# Tuning a minibinder for ribosomal protein bL17

The target is the bacterial large ribosomal subunit protein bL17.

Target sequence: MRHQKTTRTLGRPKAQREALMRNLAESLILHEAIETTRAKAKELRTFVEPLITKAKGGTLTDRRNLIKALYTDKAIVKLMDDLGPRYKDRNGGYTRILKIGFRPNDGAEKVRIELV

Starting binder sequence: DEARYIRRKIRELGRRNPEAGRILEELLDEYEEGKFSGADAEAILRQIRGLLDMDDEEDIEIAAENLQRIMESLKEQ

Predicted complex (target, then binder):
Amino acid sequence: MRHQKTTRTLGRPKAQREALMRNLAESLILHEAIETTRAKAKELRTFVEPLITKAKGGTLTDRRNLIKALYTDKAIVKLMDDLGPRYKDRNGGYTRILKIGFRPNDGAEKVRIELV
Amino acid sequence: DEARYIRRKIRELGRRNPEAGRILEELLDEYEEGKFSGADAEAILRQIRGLLDMDDEEDIEIAAENLQRIMESLKEQ
């Protein structure tokens, strides 16, 4: 049986993935460390590190672009007022991923992703 | 009431996936206990509705735990 991957897979999994990434990014920004699966952490890194880089610019345009990517104003303030200045002398590499084990139910690898 | 609508949807999901339903019921209960308003309420409810559309129970569990932490952070304001 063959899936119609272009119409259904792209529309639904992409939207679900974007919502998940925004949720994880909010938590990582606000709490500076979260636990998730290895696959999700790697995807989250590619989503959140550009946001930190953008926050380093500190402009109103940067703020407006970050607002489009996230849900809460508290996360935007954290990015613009704390994380941007904190990493101003670093080019990328704002996160690290640490192995912490496996889930008992399905064996999915769990990791901790945190701000450096 | 948007929360009441969302609770009905959670119960419908719970008939197909009892564990996901339980997770989301607890999440909505926590939302209501927090008495959020304005932009915060809108942001939280949008995130809960996004979880209803997820196919993967693992994703729902992870996202729900993270949203709980977000709600705790918003209460500190």
């Amino acid at each position: 049986m063959r899936h119609q991957k272009t119409t259904r897979t792209l529309g639904r999994p992409k939207a679900q993935r974007e919502a998940l990434m925004r949720n994880l990014a909010e938590s990582l920004i606000l709490h500076e460390a979260i636990e998730t699966t290895r696959a999700k952490a790697k995807e989250l890194r590619t989503f959140v590190e550009p946001l930190i880089t953008k926050a380093k610019g500190g402009t109103l345009t940067d703020r407006r672009n970050l607002i489009k990517a996230l849900y809460t104003d508290k996360a935007i303030v954290k990015l613009m007022d704390d994380l941007g200045p904190r990493y101003k002398d670093r080019n990328g590499g704002y996160t690290r991923i640490l192995k912490i084990g496996f889930r008992p139910n399905d064996g999915a690898e769990k990791v901790r992703i945190e701000l450096v | 009431d948007e929360a009441r609508y969302i609770r009905r949807k959670i119960r419908e999901l719970g008939r197909r996936n009892p564990e996901a339903g339980r997770i989301l019921e607890e999440l909505l209960d926590e939302y209501e206990e927090g008495k959020f308003s304005g932009a915060d309420a809108e942001a939280i409810l949008r995130q809960i509705r996004g979880l209803l559309d997820m196919d993967d129970e693992e994703d729902i569990e992870i996202a729900a735990e993270n949203l709980q932490r977000i709600m705790e952070s918003l209460k500190e304001q």

All structures and binding outcomes here are computed predictions, not laboratory measurements.

## Trial 1: M54V

M54V ranks lower than the starting design, which remains the running best. It trades a flexible methionine in a binder loop for a shorter, branched valine. Neither design can be placed reliably on the target, so contacts cannot explain the drop.

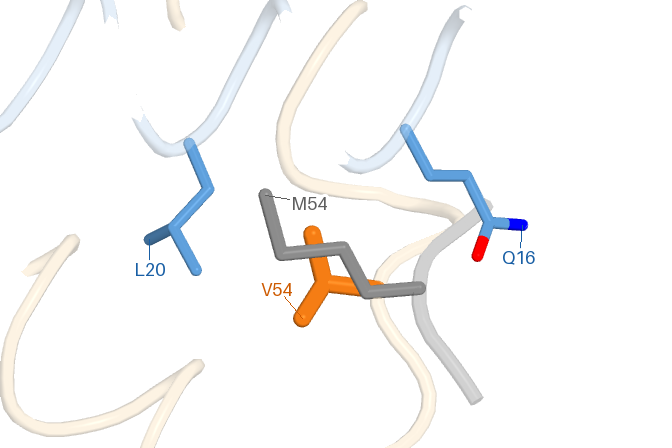
M54V with target Q16 and L20, showing the old side chain in gray, the new one in orange and target residues in blue. Each close-up shows one of several predicted models, with close polar atoms joined by dashes; some don't hold up in repeat predictions, and the text doesn't count them.

## Trial 2: D55S

With D55S, the design ranks higher and becomes the running best. Serine removes a negative charge from the same loop, and the binder now takes a defined position on the target. S55 itself has no consistent partner at this stage, so the reason for the gain is unclear.

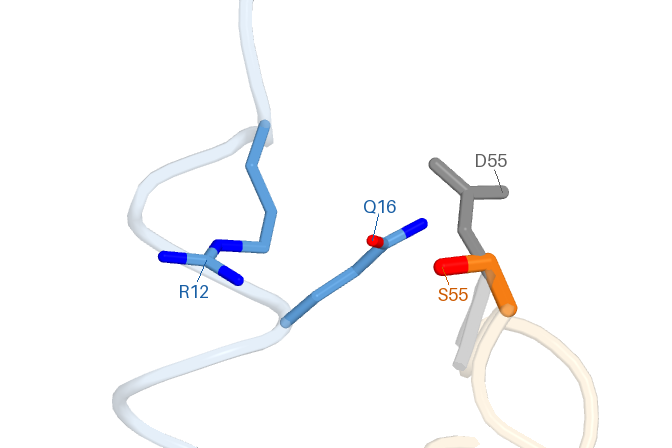
D55S alongside target R12 and Q16.

## Trial 3: D53N

D53N leaves the ranking about the same and is not kept. In binder helix 3, both aspartate and asparagine hydrogen-bond to target Q16 through their backbone, which may be why the side chain's charge matters little.

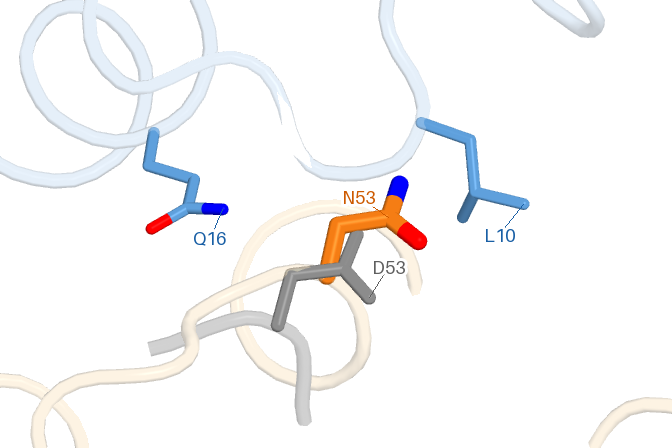
D53N with target L10 and Q16.

## Trial 4: M54F + S73P

The pair M54F + S73P ranks far lower. In the running best, binder M54 rests against target A19 and L20, while binder S73, in helix 4, hydrogen-bonds to target H31 and, through its backbone, to target K74. The variant has no reliable placement. A rigid phenylalanine ring may fit poorly, or proline may disrupt the helix, but the effects cannot be separated.

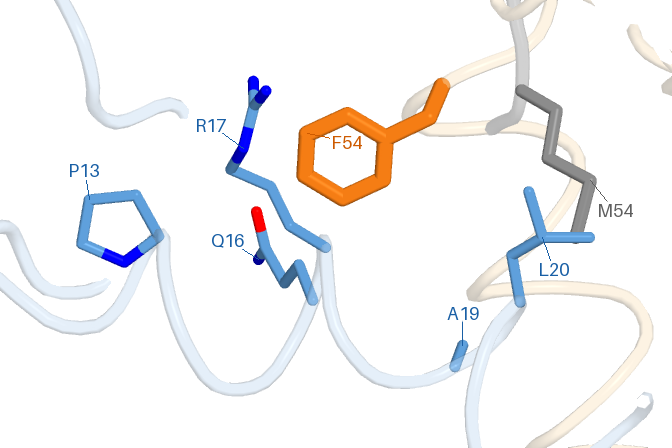
M54F among target Q16, A19 and L20.

## Trial 5: R46K + E58Q + D59N + I62V

R46K + E58Q + D59N + I62V also ranks far lower, and its docking becomes uncertain. Beforehand, binder R46 in helix 3 lies against target Y71. In helix 4, binder E58 and D59 form salt bridges with target R103 and K40, respectively, and binder I62 grazes target N23, L24 and T36. Neutralizing the acids that face this basic patch is a plausible cause, though it is not tested alone.

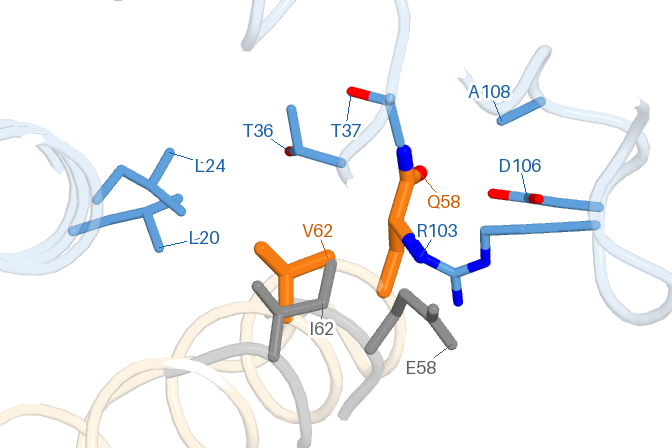
I62V and E58Q with target residues including L24, T36 and R103.

## Trial 6: E58L + I62F + I70V + L74A

Together, E58L + I62F + I70V + L74A rank far lower, leaving no dependable binding geometry. All lie in binder helix 4. Leucine cannot keep E58's salt bridge to target R103, and phenylalanine adds bulk at the lightly engaged position 62. The other replacements shrink binder I70, which covers target E26, S27 and L30, and binder L74, which meets target T72 and K74. Lost charge pairing, crowding or thinner packing could each contribute.

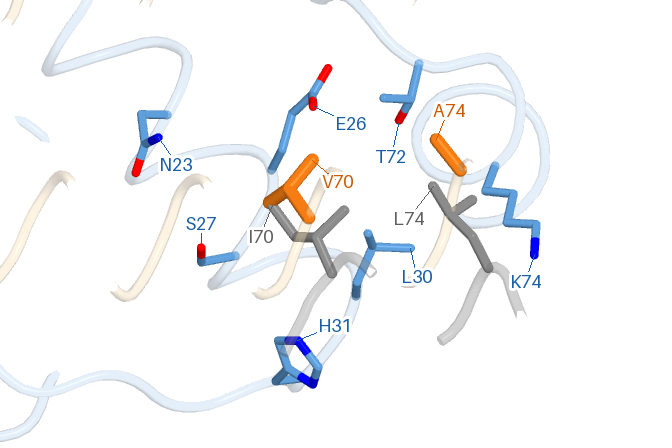
I70V and L74A with target E26, S27, L30, T72 and K74.

## Trial 7: Q47I + R69L

Q47I + R69L ranks far higher, and both replacements carry forward. In binder helix 3, isoleucine gives up glutamine's hydrogen bond to target N23 but stays against target Y71. In helix 4, leucine keeps arginine's contact with target H31 and adds a backbone hydrogen bond to it. Elsewhere, binder E58 gains a salt bridge to target K40, while binder S73 loses its bond to target H31.

Nonpolar side chains probably suit these tyrosine and histidine rings, since they can be buried without stripping water from polar groups. Neither replacement can be credited alone.

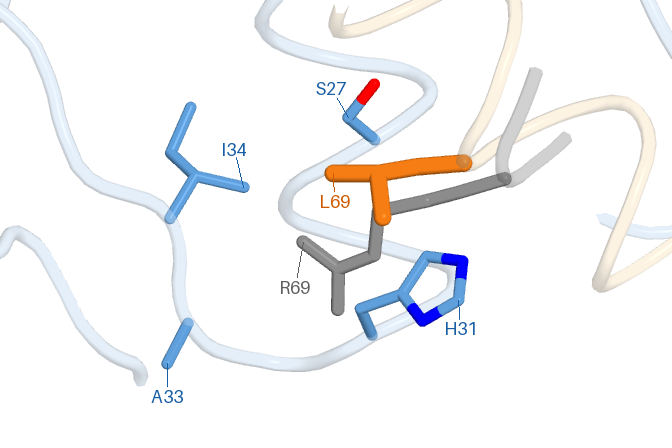
R69L with target S27, H31, A33 and I34.

## Trial 8: A63M

On its own, A63M ranks far lower. This helix 4 position keeps its backbone hydrogen bond to target N23, and the longer side chain reaches target A19, L20 and N23. Binder M54, however, leaves A19 and L20 for target Q16, suggesting that the methionines compete for one patch. Binder E58 also loses its packing against target R103, although binder D59 gains a salt bridge to target R12.

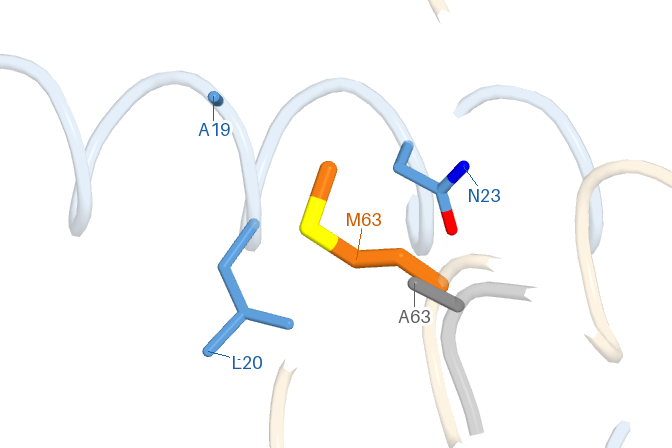
A63M facing target A19, L20 and N23.

## Trial 9: G50D + S73E

The design with G50D + S73E ranks higher and takes over as the running best. In binder helix 3, G50 only skims target A19, whereas aspartate fits against target A19 and Y71 and hydrogen-bonds to the tyrosine. Binder E73 retains contact with target L30 and the backbone bond to target K74. It also hydrogen-bonds to target H31, which loses its bond to binder L69's backbone. Carboxylates are good acceptors for tyrosine and histidine, so either replacement may help.

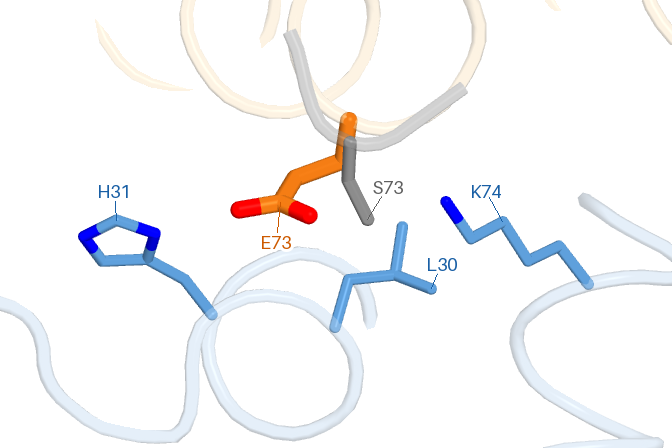
S73E beside target L30, H31 and K74.

## Trial 10: N66P

N66P moves the design lower in the ranking. In binder helix 4, N66 hydrogen-bonds to target N23 and S27 and leans on target L24. Proline keeps the L24 contact and bonds to S27 through its backbone, but has no polar side chain and tends to bend helices. Such distortion could explain why binder S55 and A63 lose backbone bonds to the target, and binder E58 loses its bridge to target K40.

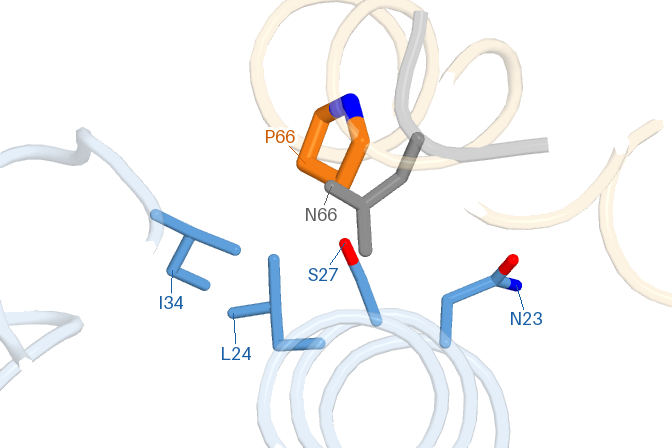
N66P with target N23, L24, S27 and I34.

## Trial 11: E33R + A39R + I47Q + Q68R

E33R + A39R + I47Q + Q68R ranks far lower. Binder positions 33 in helix 2 and 68 in helix 4 have no lasting target contact before or after. Binder R39 in helix 3 gains a salt bridge to target D73, and binder Q47 still meets target Y71. Other contacts shift: binder E73 gains a bridge to target K74, while binder E58 loses its bridge to target K40 and binder N66 a bond to target N23. Restoring a polar residue at 47 is a reasonable suspect given trial 7, but is not isolated.

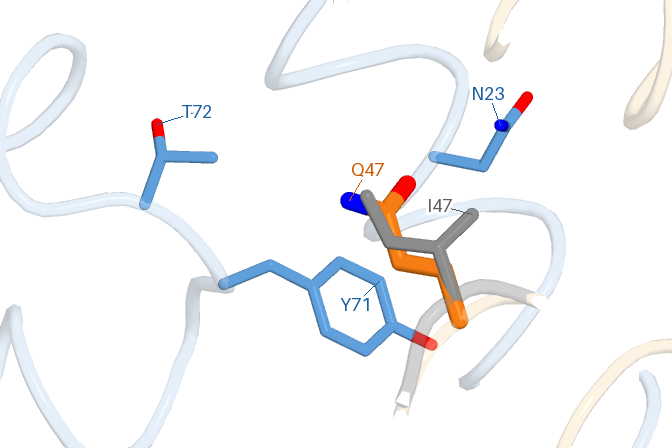
I47Q near target N23, Y71 and T72.

## Trial 12: S55D + A63M

S55D + A63M ranks about level with the running best and is set aside. Binder D55 preserves serine's hydrogen bonds to target Q16 and, along with binder D53, forms a salt bridge to target R12. Binder M63 again takes target A19 and L20 from binder M54. The new charge pairing might offset a cost of methionine, but the running best has also changed since trial 8.

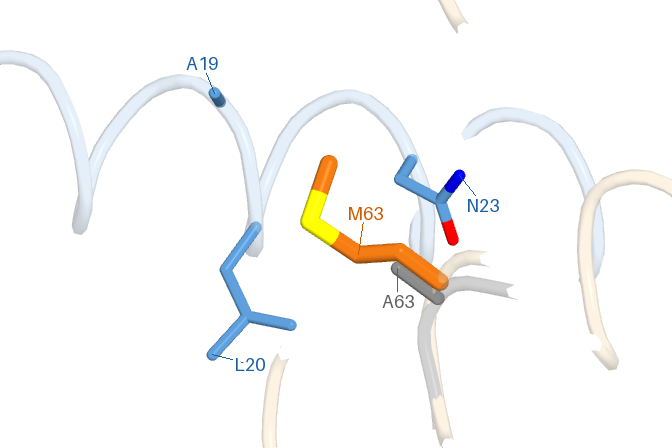
A63M with target A19, L20 and N23.

## Trial 13: A39R + L51I + E61I + E76K

With A39R + L51I + E61I + E76K, the design ranks higher and becomes the running best. Where binder A39 hardly reaches target D73, the long, positive arginine lies against it and forms a salt bridge. Binder I51 in helix 3 and K76 in helix 4 pick up faint contacts with target N23 and K74, respectively, while binder position 61 still has no steady partner.

The salt bridge is the most visible gain, but A39R also appears in trial 11's much lower-ranked design, so the credit stays with the group.

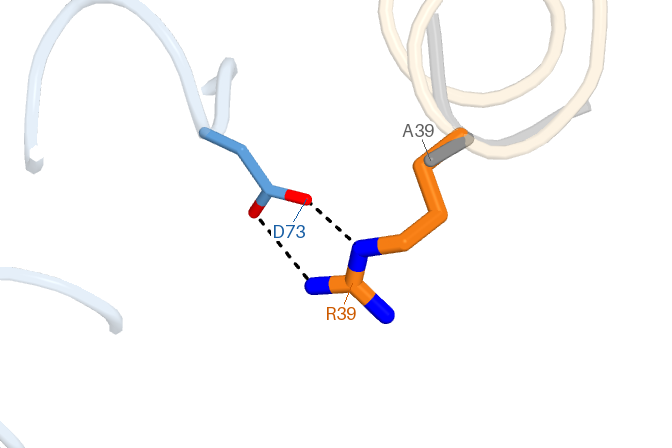
A39R opposite target D73.

## Trial 14: E2I + A63M

E2I + A63M makes little difference to the ranking and is not retained. Position 2, in binder helix 1, has no stable target contact with either side chain. Binder M63 once more covers target A19 and L20 as binder M54 shifts to target Q16. Methionine is thus tolerated here without D55, and that shift cannot by itself explain trial 8's large drop.

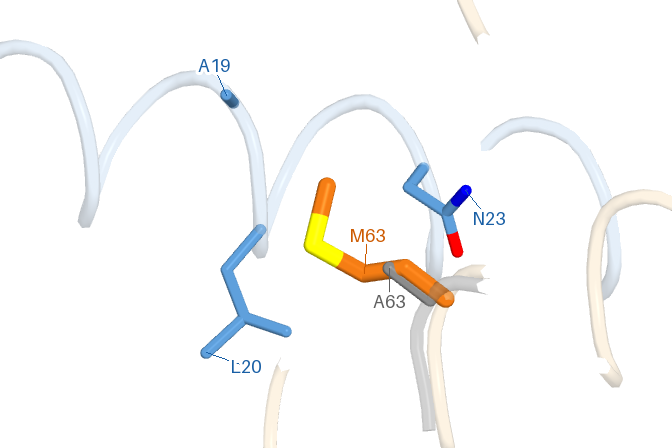
A63M next to target A19, L20 and N23.

## Trial 15: S55D + A63M

Applied to the updated running best, S55D + A63M again ranks about the same and is not carried forward. Binder D55 adds a salt bridge to target R12 and keeps the bonds to target Q16. Binder M63 supplants binder M54 on target A19 and L20, which suggests that it mostly exchanges one nonpolar contact for another.

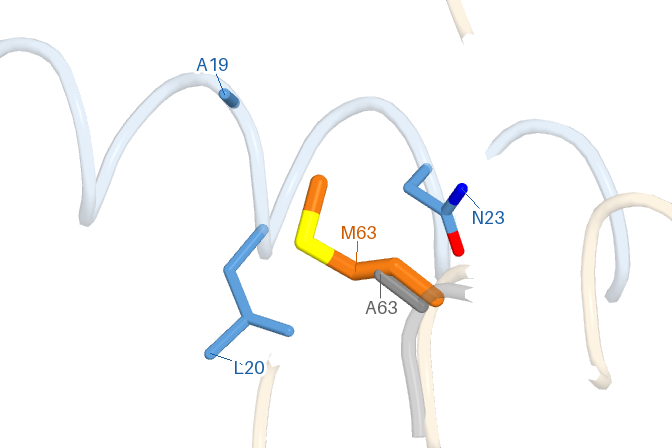
Target A19, L20 and N23 around A63M.

## Trial 16: D56N + N66Q + L74M + Q77E

D56N + N66Q + L74M + Q77E ranks lower. Binder Q66 keeps asparagine's contact with target L24 and its hydrogen bond to target S27. Binder M74 holds target T72 but loses K74, and binder loop positions 56 and 77 lose their glancing contacts with target Q16 and K74. Binder L69 regains its backbone bond to target H31, while binder E58 loses its bridge to target K40. The losses may outweigh the gain, with no single replacement clearly responsible.

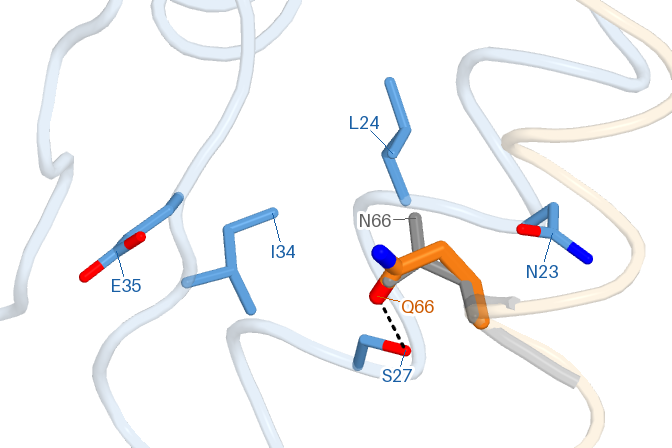
N66Q with target residues including N23, L24 and S27.

## What bL17 wants from a binder

The best design overall comes from trial 13. It carries A39R + Q47I + G50D + L51I + D55S + E61I + R69L + S73E + E76K, ranks far higher than the start and has a confidently predicted interface.

Final binder sequence: DEARYIRRKIRELGRRNPEAGRILEELLDEYEEGKFSGRDAEAILRIIRDILDMSDEEDIIIAAENLQLIMEELKKQ

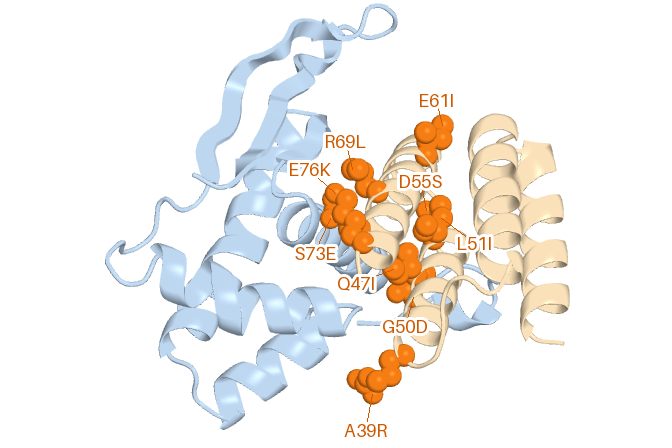
The final complex, with the target in pale blue, the binder in pale orange and side chains that differ from the start as orange spheres.

The predictions favor an interface built from binder helices 3 and 4 and the loop between them, although most side-chain preferences are inferred from grouped replacements. Target rings appear to suit a nonpolar neighbor plus a hydrogen-bond acceptor: binder I47 and D50 at target Y71, and binder L69 and E73 at target H31. Further nonpolar cover comes from binder M54 on target A19 and L20, binder I70 on target E26 and S27, and binder L74 on target T72 and K74.

The favored design also matches charges, with binder acids at 58 and 59 facing the target's K40 and R103 patch and binder R39 facing target D73. Small polar residues supply hydrogen bonds, from binder S55 to target Q16 and from binder N66 to target S27.

The predictions argue against proline in helix 4, valine at 54, and combinations that remove the acids at 58 and 59 or shorten I70 and L74. Alanine is enough at binder position 63, where methionine reaches a patch that is already covered and never yields a higher-ranked design.